The binding site on this archaeal glutaredoxin domain-containing protein poses a problem of mixed chemistry. Leucine and tyrosine side chains lie exposed on a helix beside acidic residues, so a binder has to cover a nonpolar surface while leaving the neighbouring carboxylates either solvated or paired.

Target sequence: MIEIYGKSNCGYCDKSVNLAKKYKLKYEYKDATDLDTYSELLEKIGTVPTVPQIFWNGNHIGGYESFVTEIENTREYGQDGF

Starting design, a 64-residue minibinder: SLPGESKKARLRRMMRIFSRALVQHYPDFQPPPGAEEEEEEEIEEAEMEEFNQNAFRRLQQLPQ

Co-folded model of the target and the binder:
């Protein structure tokens, strides 16, 4: 389960959503311009320096580049299979 | 939000979260009175909403 905290007019936020769709990953997009959503994010990570902020199965992995890296690692592991 | 949490309790909890973040970025910032759940000071819901909206705007203006 992927959680993407982002906002409109955010290129990397759009890229992150499209990346989740490309790999058919289950995801939820959360709007960080919403006060309740922003406070939730702030409570989880202490500061919100940029968007997007991405969580994979509840683990904070970072922004778009971290998401790309995590997918590559997961695909390499899962694609090797054995 | 927490299960069974009233709107006023949620706003007060949000105030604590935003106050902590503002202290981190503005060393001279002093949290508003009544931000703690056990404080005796009475704060209107509208005042808490205004604080939270203002705090949100200030944090959004930090360099990224």

All structures and outcomes described here are computed predictions, and none has been tested experimentally.

In the starting design, the binder's first helix sets Ile17, Phe18 and Ala21 against target Leu42, and Met14 against target Asp36. Binder Arg10 and Arg13 form salt bridges with target Asp36 and Glu43, respectively, and binder His25 hydrogen-bonds to target Thr47. From the second helix, binder Gln53, Phe56 and Leu59 cover the region around target Leu35 and Tyr38. Each trial alters the current lead, meaning the best binder so far, and is judged against it.

## Trial 1: Gln60→Met

Gln60→Met is predicted to leave binding essentially unchanged and is not kept. The glutamine, on the binder's second helix, only grazes target Ala32, Thr33 and Tyr38. Methionine settles against the tyrosine, a reasonable partner for a thioether, but the contact brings no evident gain.

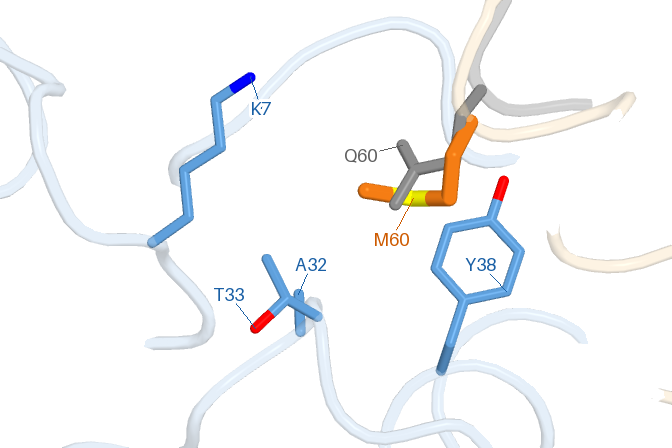
Binder Gln60→Met, with the old side chain in gray, the new one in orange, and target Lys7, Ala32, Thr33 and Tyr38 in blue. In every panel, a dashed line is a polar contact in that particular model; only those that persist from model to model count as bonds in the text.

## Trial 2: Phe56→Lys

Phe56→Lys is predicted to impair binding severely and is discarded. The phenyl ring reaches from the second helix to cover target Thr33, Leu35 and Tyr38, whereas the lysine variant cannot be placed reliably on the target. The change probably removes aromatic packing and puts a charge where it would be costly to bury.

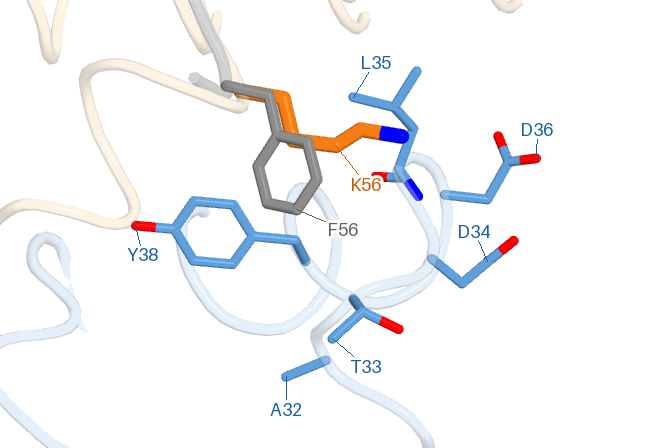
Binder Phe56→Lys, overlaid on the earlier design's pose, near target Thr33, Leu35 and Tyr38.

## Trial 3: Ile17→Lys

With Ile17→Lys, the design is expected to be a weaker binder, so the current lead stands. Isoleucine on the first helix rests against target Leu42 and Glu43, and no dependable binding mode emerges with lysine. Although the nearby glutamate offers an opposite charge, a long cationic side chain may fit poorly beside the leucine.

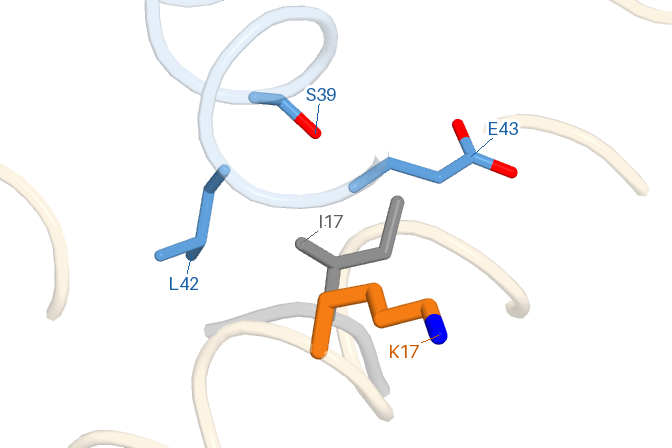
Binder Ile17→Lys beside target Ser39, Leu42 and Glu43.

## Trial 4: Ile43→Val

Ile43→Val has no appreciable effect on predicted binding and is not adopted. Neither side chain at this binder loop position keeps contact with the target, which probably explains why losing a methylene group matters so little.

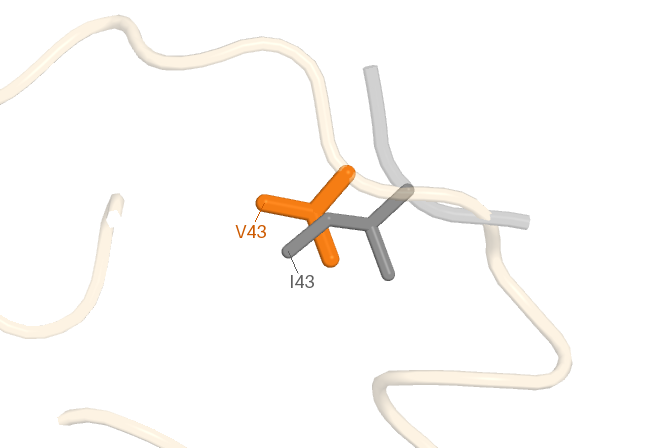
Binder Ile43→Val, with no target residue close enough to show.

## Trial 5: Gln24→Glu

Predicted stability of the complex stays about the same with Gln24→Glu, and glutamine remains. It lies late in the first helix and brushes target Gly46. Glutamate makes no lasting contact, so its charge finds no partner on the target.

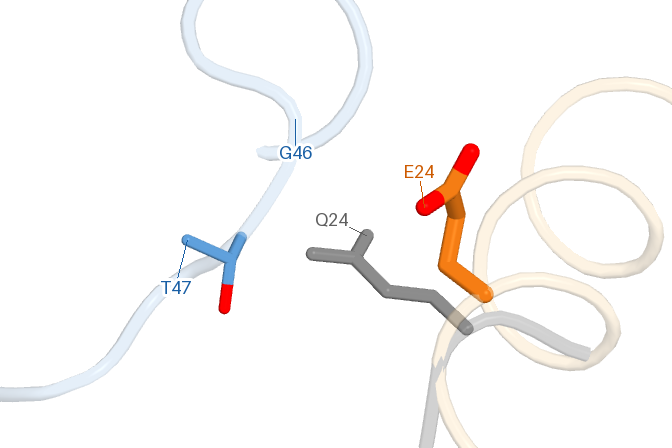
Binder Gln24→Glu with target Gly46 and Thr47.

## Trial 6: Ile17→His

The Ile17→His variant is expected to bind about as well as the current lead and does not replace it. Histidine keeps the packing against target Glu43 but gives up that against target Leu42. The position evidently tolerates a polar ring, whose compatibility with the glutamate may offset the lost nonpolar contact.

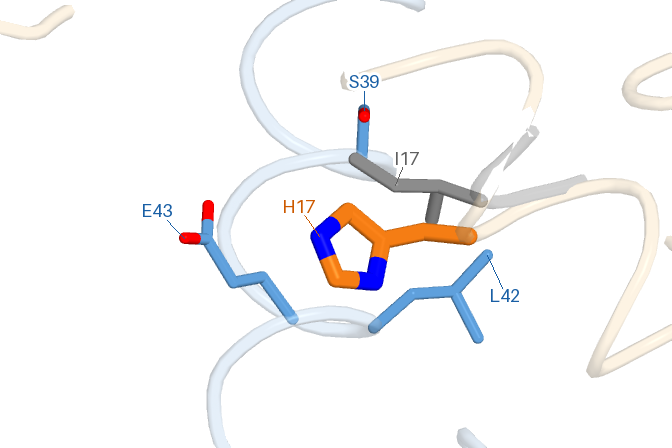
Binder Ile17→His beside target Ser39, Leu42 and Glu43.

## Trial 7: Ile17→Thr

Ile17→Thr is predicted to improve binding, and this variant becomes the current lead. Threonine lies against target Leu42 and Glu43 just as isoleucine does, so the contacts alone do not explain the gain. It retains β-branching while being smaller and bearing a hydroxyl, which may suit a boundary between nonpolar and acidic surface.

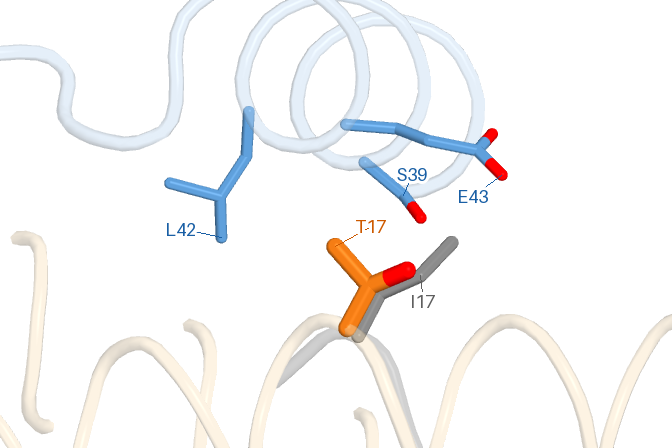
Binder Ile17→Thr beside target Ser39, Leu42 and Glu43.

## Trial 8: Gln60→Met

Made in the binder that now carries Thr17, Gln60→Met again leaves predicted binding much as it is and is set aside. Glancing contacts from glutamine to target Lys7 and Tyr38 give way to methionine packing against that tyrosine, which alone appears to add little.

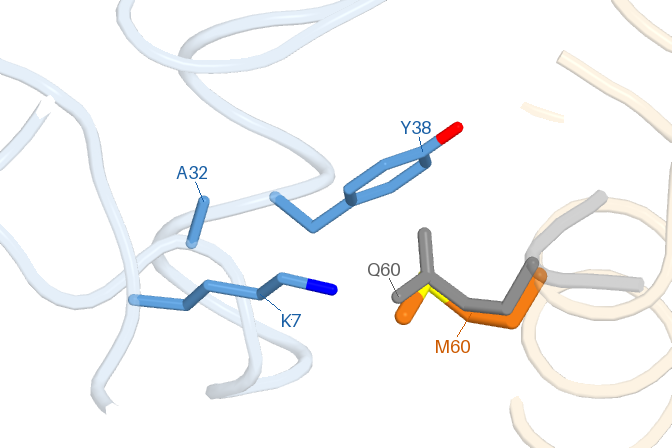
Binder Gln60→Met with target Lys7, Ala32 and Tyr38.

## Trial 9: Gln24→Asn

Gln24→Asn is predicted to be neutral for binding and is not retained. Glutamine skims target Gly46 and Thr47, while the shorter amide has no persistent contact. Together with the glutamate result, this suggests that the position contributes little.

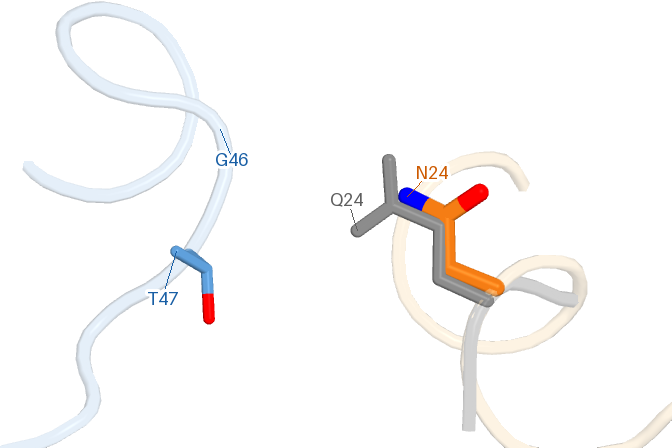
Binder Gln24→Asn with target Gly46 and Thr47.

## Trial 10: Asn52→Asp

Asn52→Asp is predicted to destabilize the complex greatly and is rejected. The asparagine, on the second helix, has only marginal contact with target Leu35, yet the aspartate variant has no well-defined bound position. So slight a contact does not account for the loss. Repulsion from the acidic target surface, or a disturbance within the glutamate-rich binder, may be responsible.

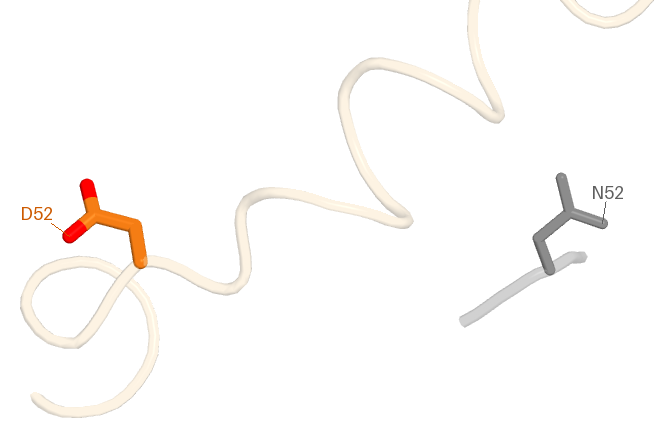
Binder Asn52→Asp, overlaid on the earlier design's pose, with no target residue near enough to draw.

## Trial 11: Met14→Leu

A weaker binder is expected from Met14→Leu, so methionine stays. In the current lead it extends from the first helix across target Leu35, Asp36 and Ser39, of which leucine reaches only Leu35. The shorter, branched side chain seems less able to follow this surface than flexible methionine.

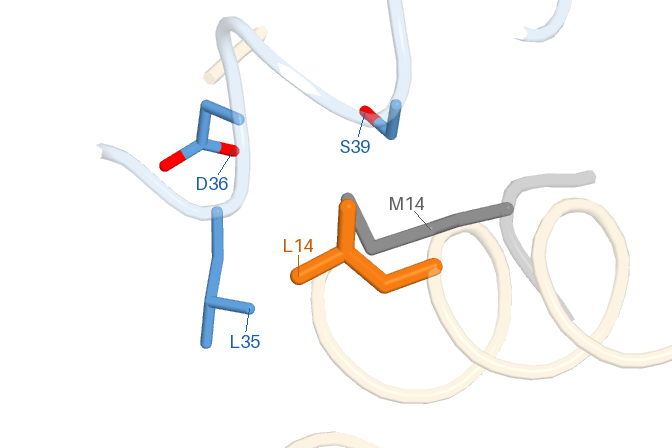
Binder Met14→Leu with target Leu35, Asp36 and Ser39.

## Trial 12: Tyr26→Phe, Glu38→Gly and Gln60→Met

Together, Tyr26→Phe, Glu38→Gly and Gln60→Met are predicted to stabilize the complex, and all three pass into the current lead. Binder positions 26 and 38 lie in the loop and have no sustained target contact before or after. Binder Met60 rests on target Tyr38, replacing glutamine's faint contacts with target Lys7 and Tyr38.

No single change can be credited. Since the methionine alone is neutral in earlier trials, the loop changes probably contribute, perhaps through altered flexibility or reduced negative charge.

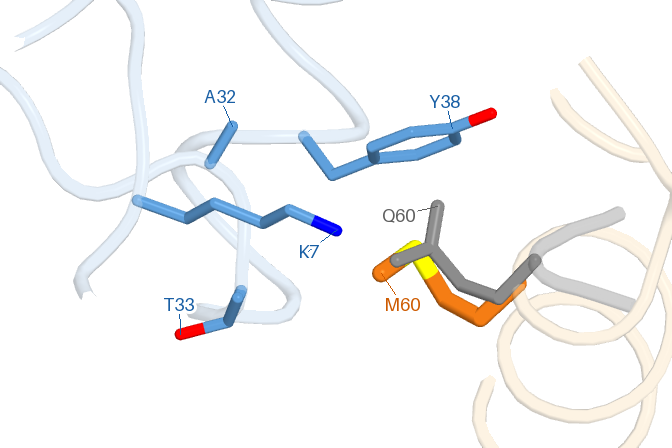
Binder Gln60→Met with target Lys7, Ala32, Thr33 and Tyr38.

## Trial 13: Glu36→Thr

Glu36→Thr makes little difference to predicted binding and is not carried forward. This binder loop position does not engage the target steadily with either residue. Removing a negative charge from the loop is thus not necessarily helpful in itself.

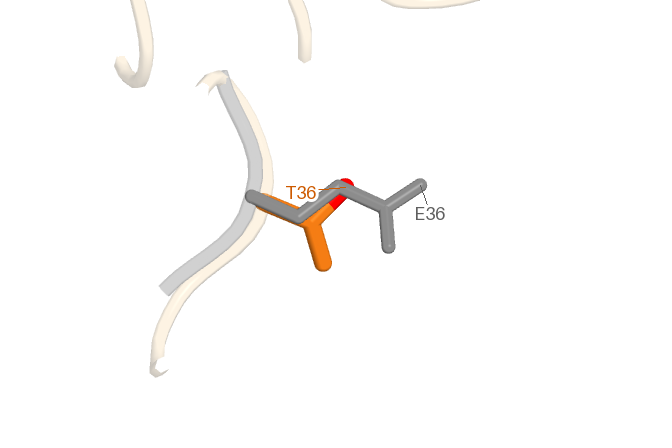
Binder Glu36→Thr, with no target residue close enough to show.

## Trial 14: Gln53→Met

The complex is predicted to be about equally stable with Gln53→Met, and the current lead is unchanged. Both side chains reach from the second helix to target Leu35. Glutamine's methylene groups may already supply the packing available there.

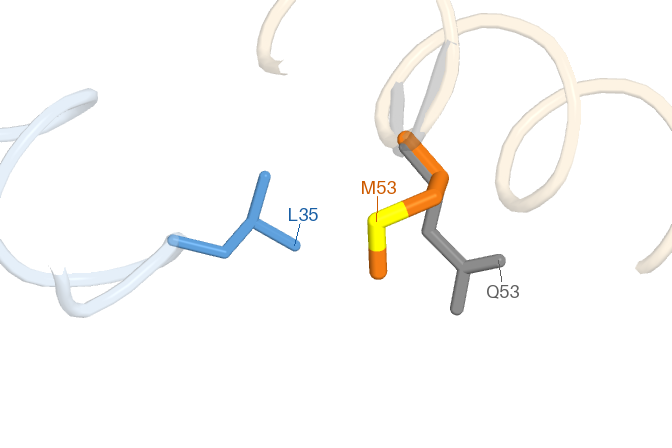
Binder Gln53→Met beside target Leu35.

## Trial 15: Ala21→Glu

Ala21→Glu is expected to give a much weaker binder and is dropped. Both residues sit against target Leu42 from the first helix, so the difference probably lies in the chemistry of the contact. A methyl group suits leucine, whereas a bulkier carboxylate side chain would lose hydration there without gaining a countercharge.

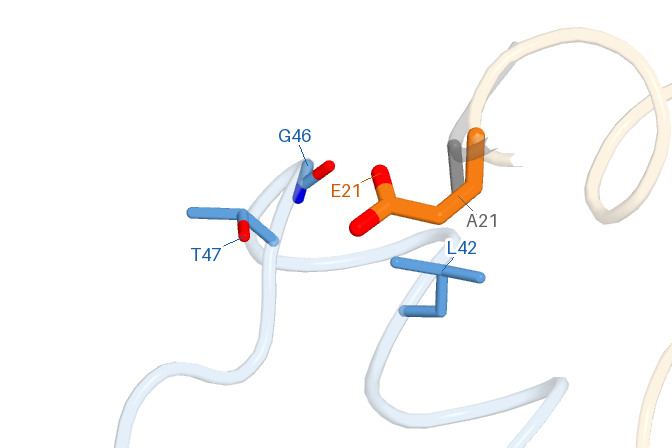
Binder Ala21→Glu with target Leu42, Gly46 and Thr47.

## Trial 16: Thr17→Leu

Thr17→Leu is predicted to impair binding, and threonine is retained. Leucine still meets target Glu43 but no longer target Leu42, and binder Met14 loses contact with target Asp36. Histidine at this position also misses target Leu42, at no cost relative to isoleucine, so that loss may not be the whole cause. Leucine's greater bulk and lack of a polar group could both matter.

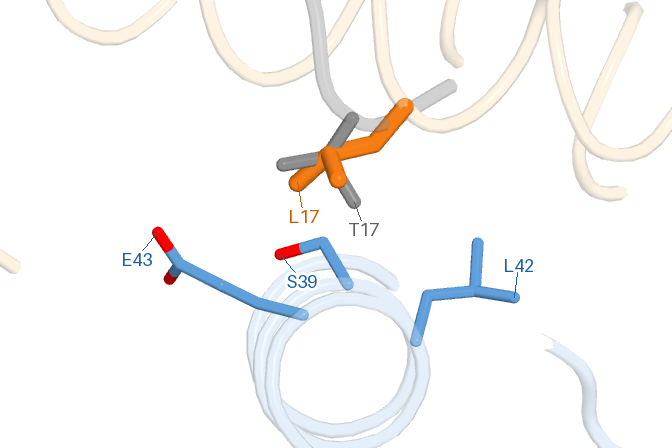
Binder Thr17→Leu beside target Ser39, Leu42 and Glu43.

## Trial 17: Pro63→Leu

Pro63→Leu is predicted to improve binding and enters the current lead. Proline in the binder's C-terminal tail has no regular target contact, whereas leucine nestles against Val48, Thr50 and Val51 of a target loop. Elsewhere, binder Phe56 gains contact with target Asp34, and binder Met14 parts from target Asp36. The benefit most likely comes from burying more nonpolar surface, perhaps helped by release of proline's backbone constraint.

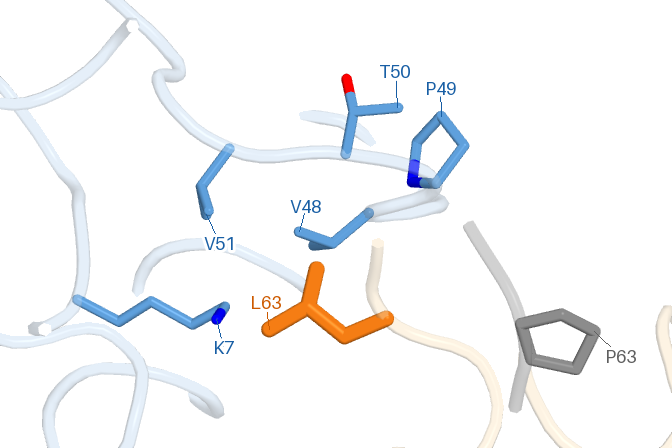
Binder Pro63→Leu, with the old binder overlaid on the new pose, near target Lys7, Val48, Pro49, Thr50 and Val51.

## The final design

The best design overall carries Ile17→Thr, Tyr26→Phe, Glu38→Gly, Gln60→Met and Pro63→Leu. It is expected to be a much stronger binder than the starting design, and its interface is modelled with confidence.

Final sequence: SLPGESKKARLRRMMRTFSRALVQHFPDFQPPPGAEEGEEEEIEEAEMEEFNQNAFRRLMQLLQ

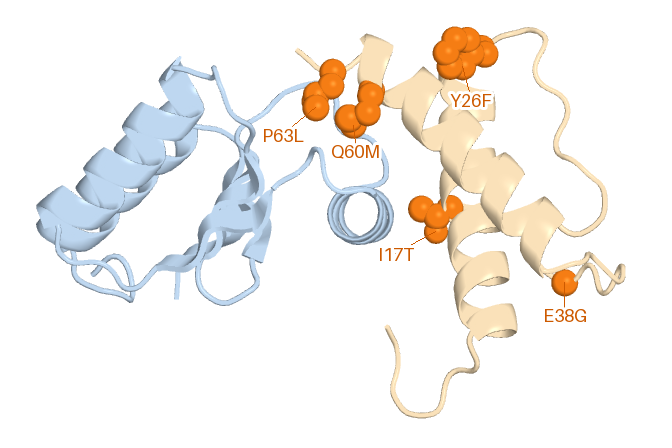
The final complex, with the target in pale blue, the binder in pale orange, and side chains that differ from the start as orange spheres.

## What the target wants from a binder

The predictions favor a nonpolar core over target Leu35, Tyr38 and Leu42. On the binder, this means an aromatic ring at position 56, flexible methionine rather than leucine at 14, and a small nonpolar residue at 21. Binder Phe18 and Leu59 complete the core, though neither is varied, and glutamine and methionine serve about equally at 53 and 60 when exchanged alone. At binder position 17, between target Leu42 and Glu43, compact, polar threonine is preferred to isoleucine, histidine, leucine or lysine.

Around this core, the favored design keeps the salt bridges from binder Arg10 and Arg13 to target Asp36 and Glu43, and the hydrogen bond from binder His25 to target Thr47, although their individual contributions are untested. It also extends onto the target's Val48–Val51 loop through a leucine at binder position 63, with a main-chain hydrogen bond between binder Gln64 and target Pro49.

The predictions chiefly disfavor new charges in or beside the core: lysine at binder position 17 or 56, glutamate at 21 and aspartate at 52.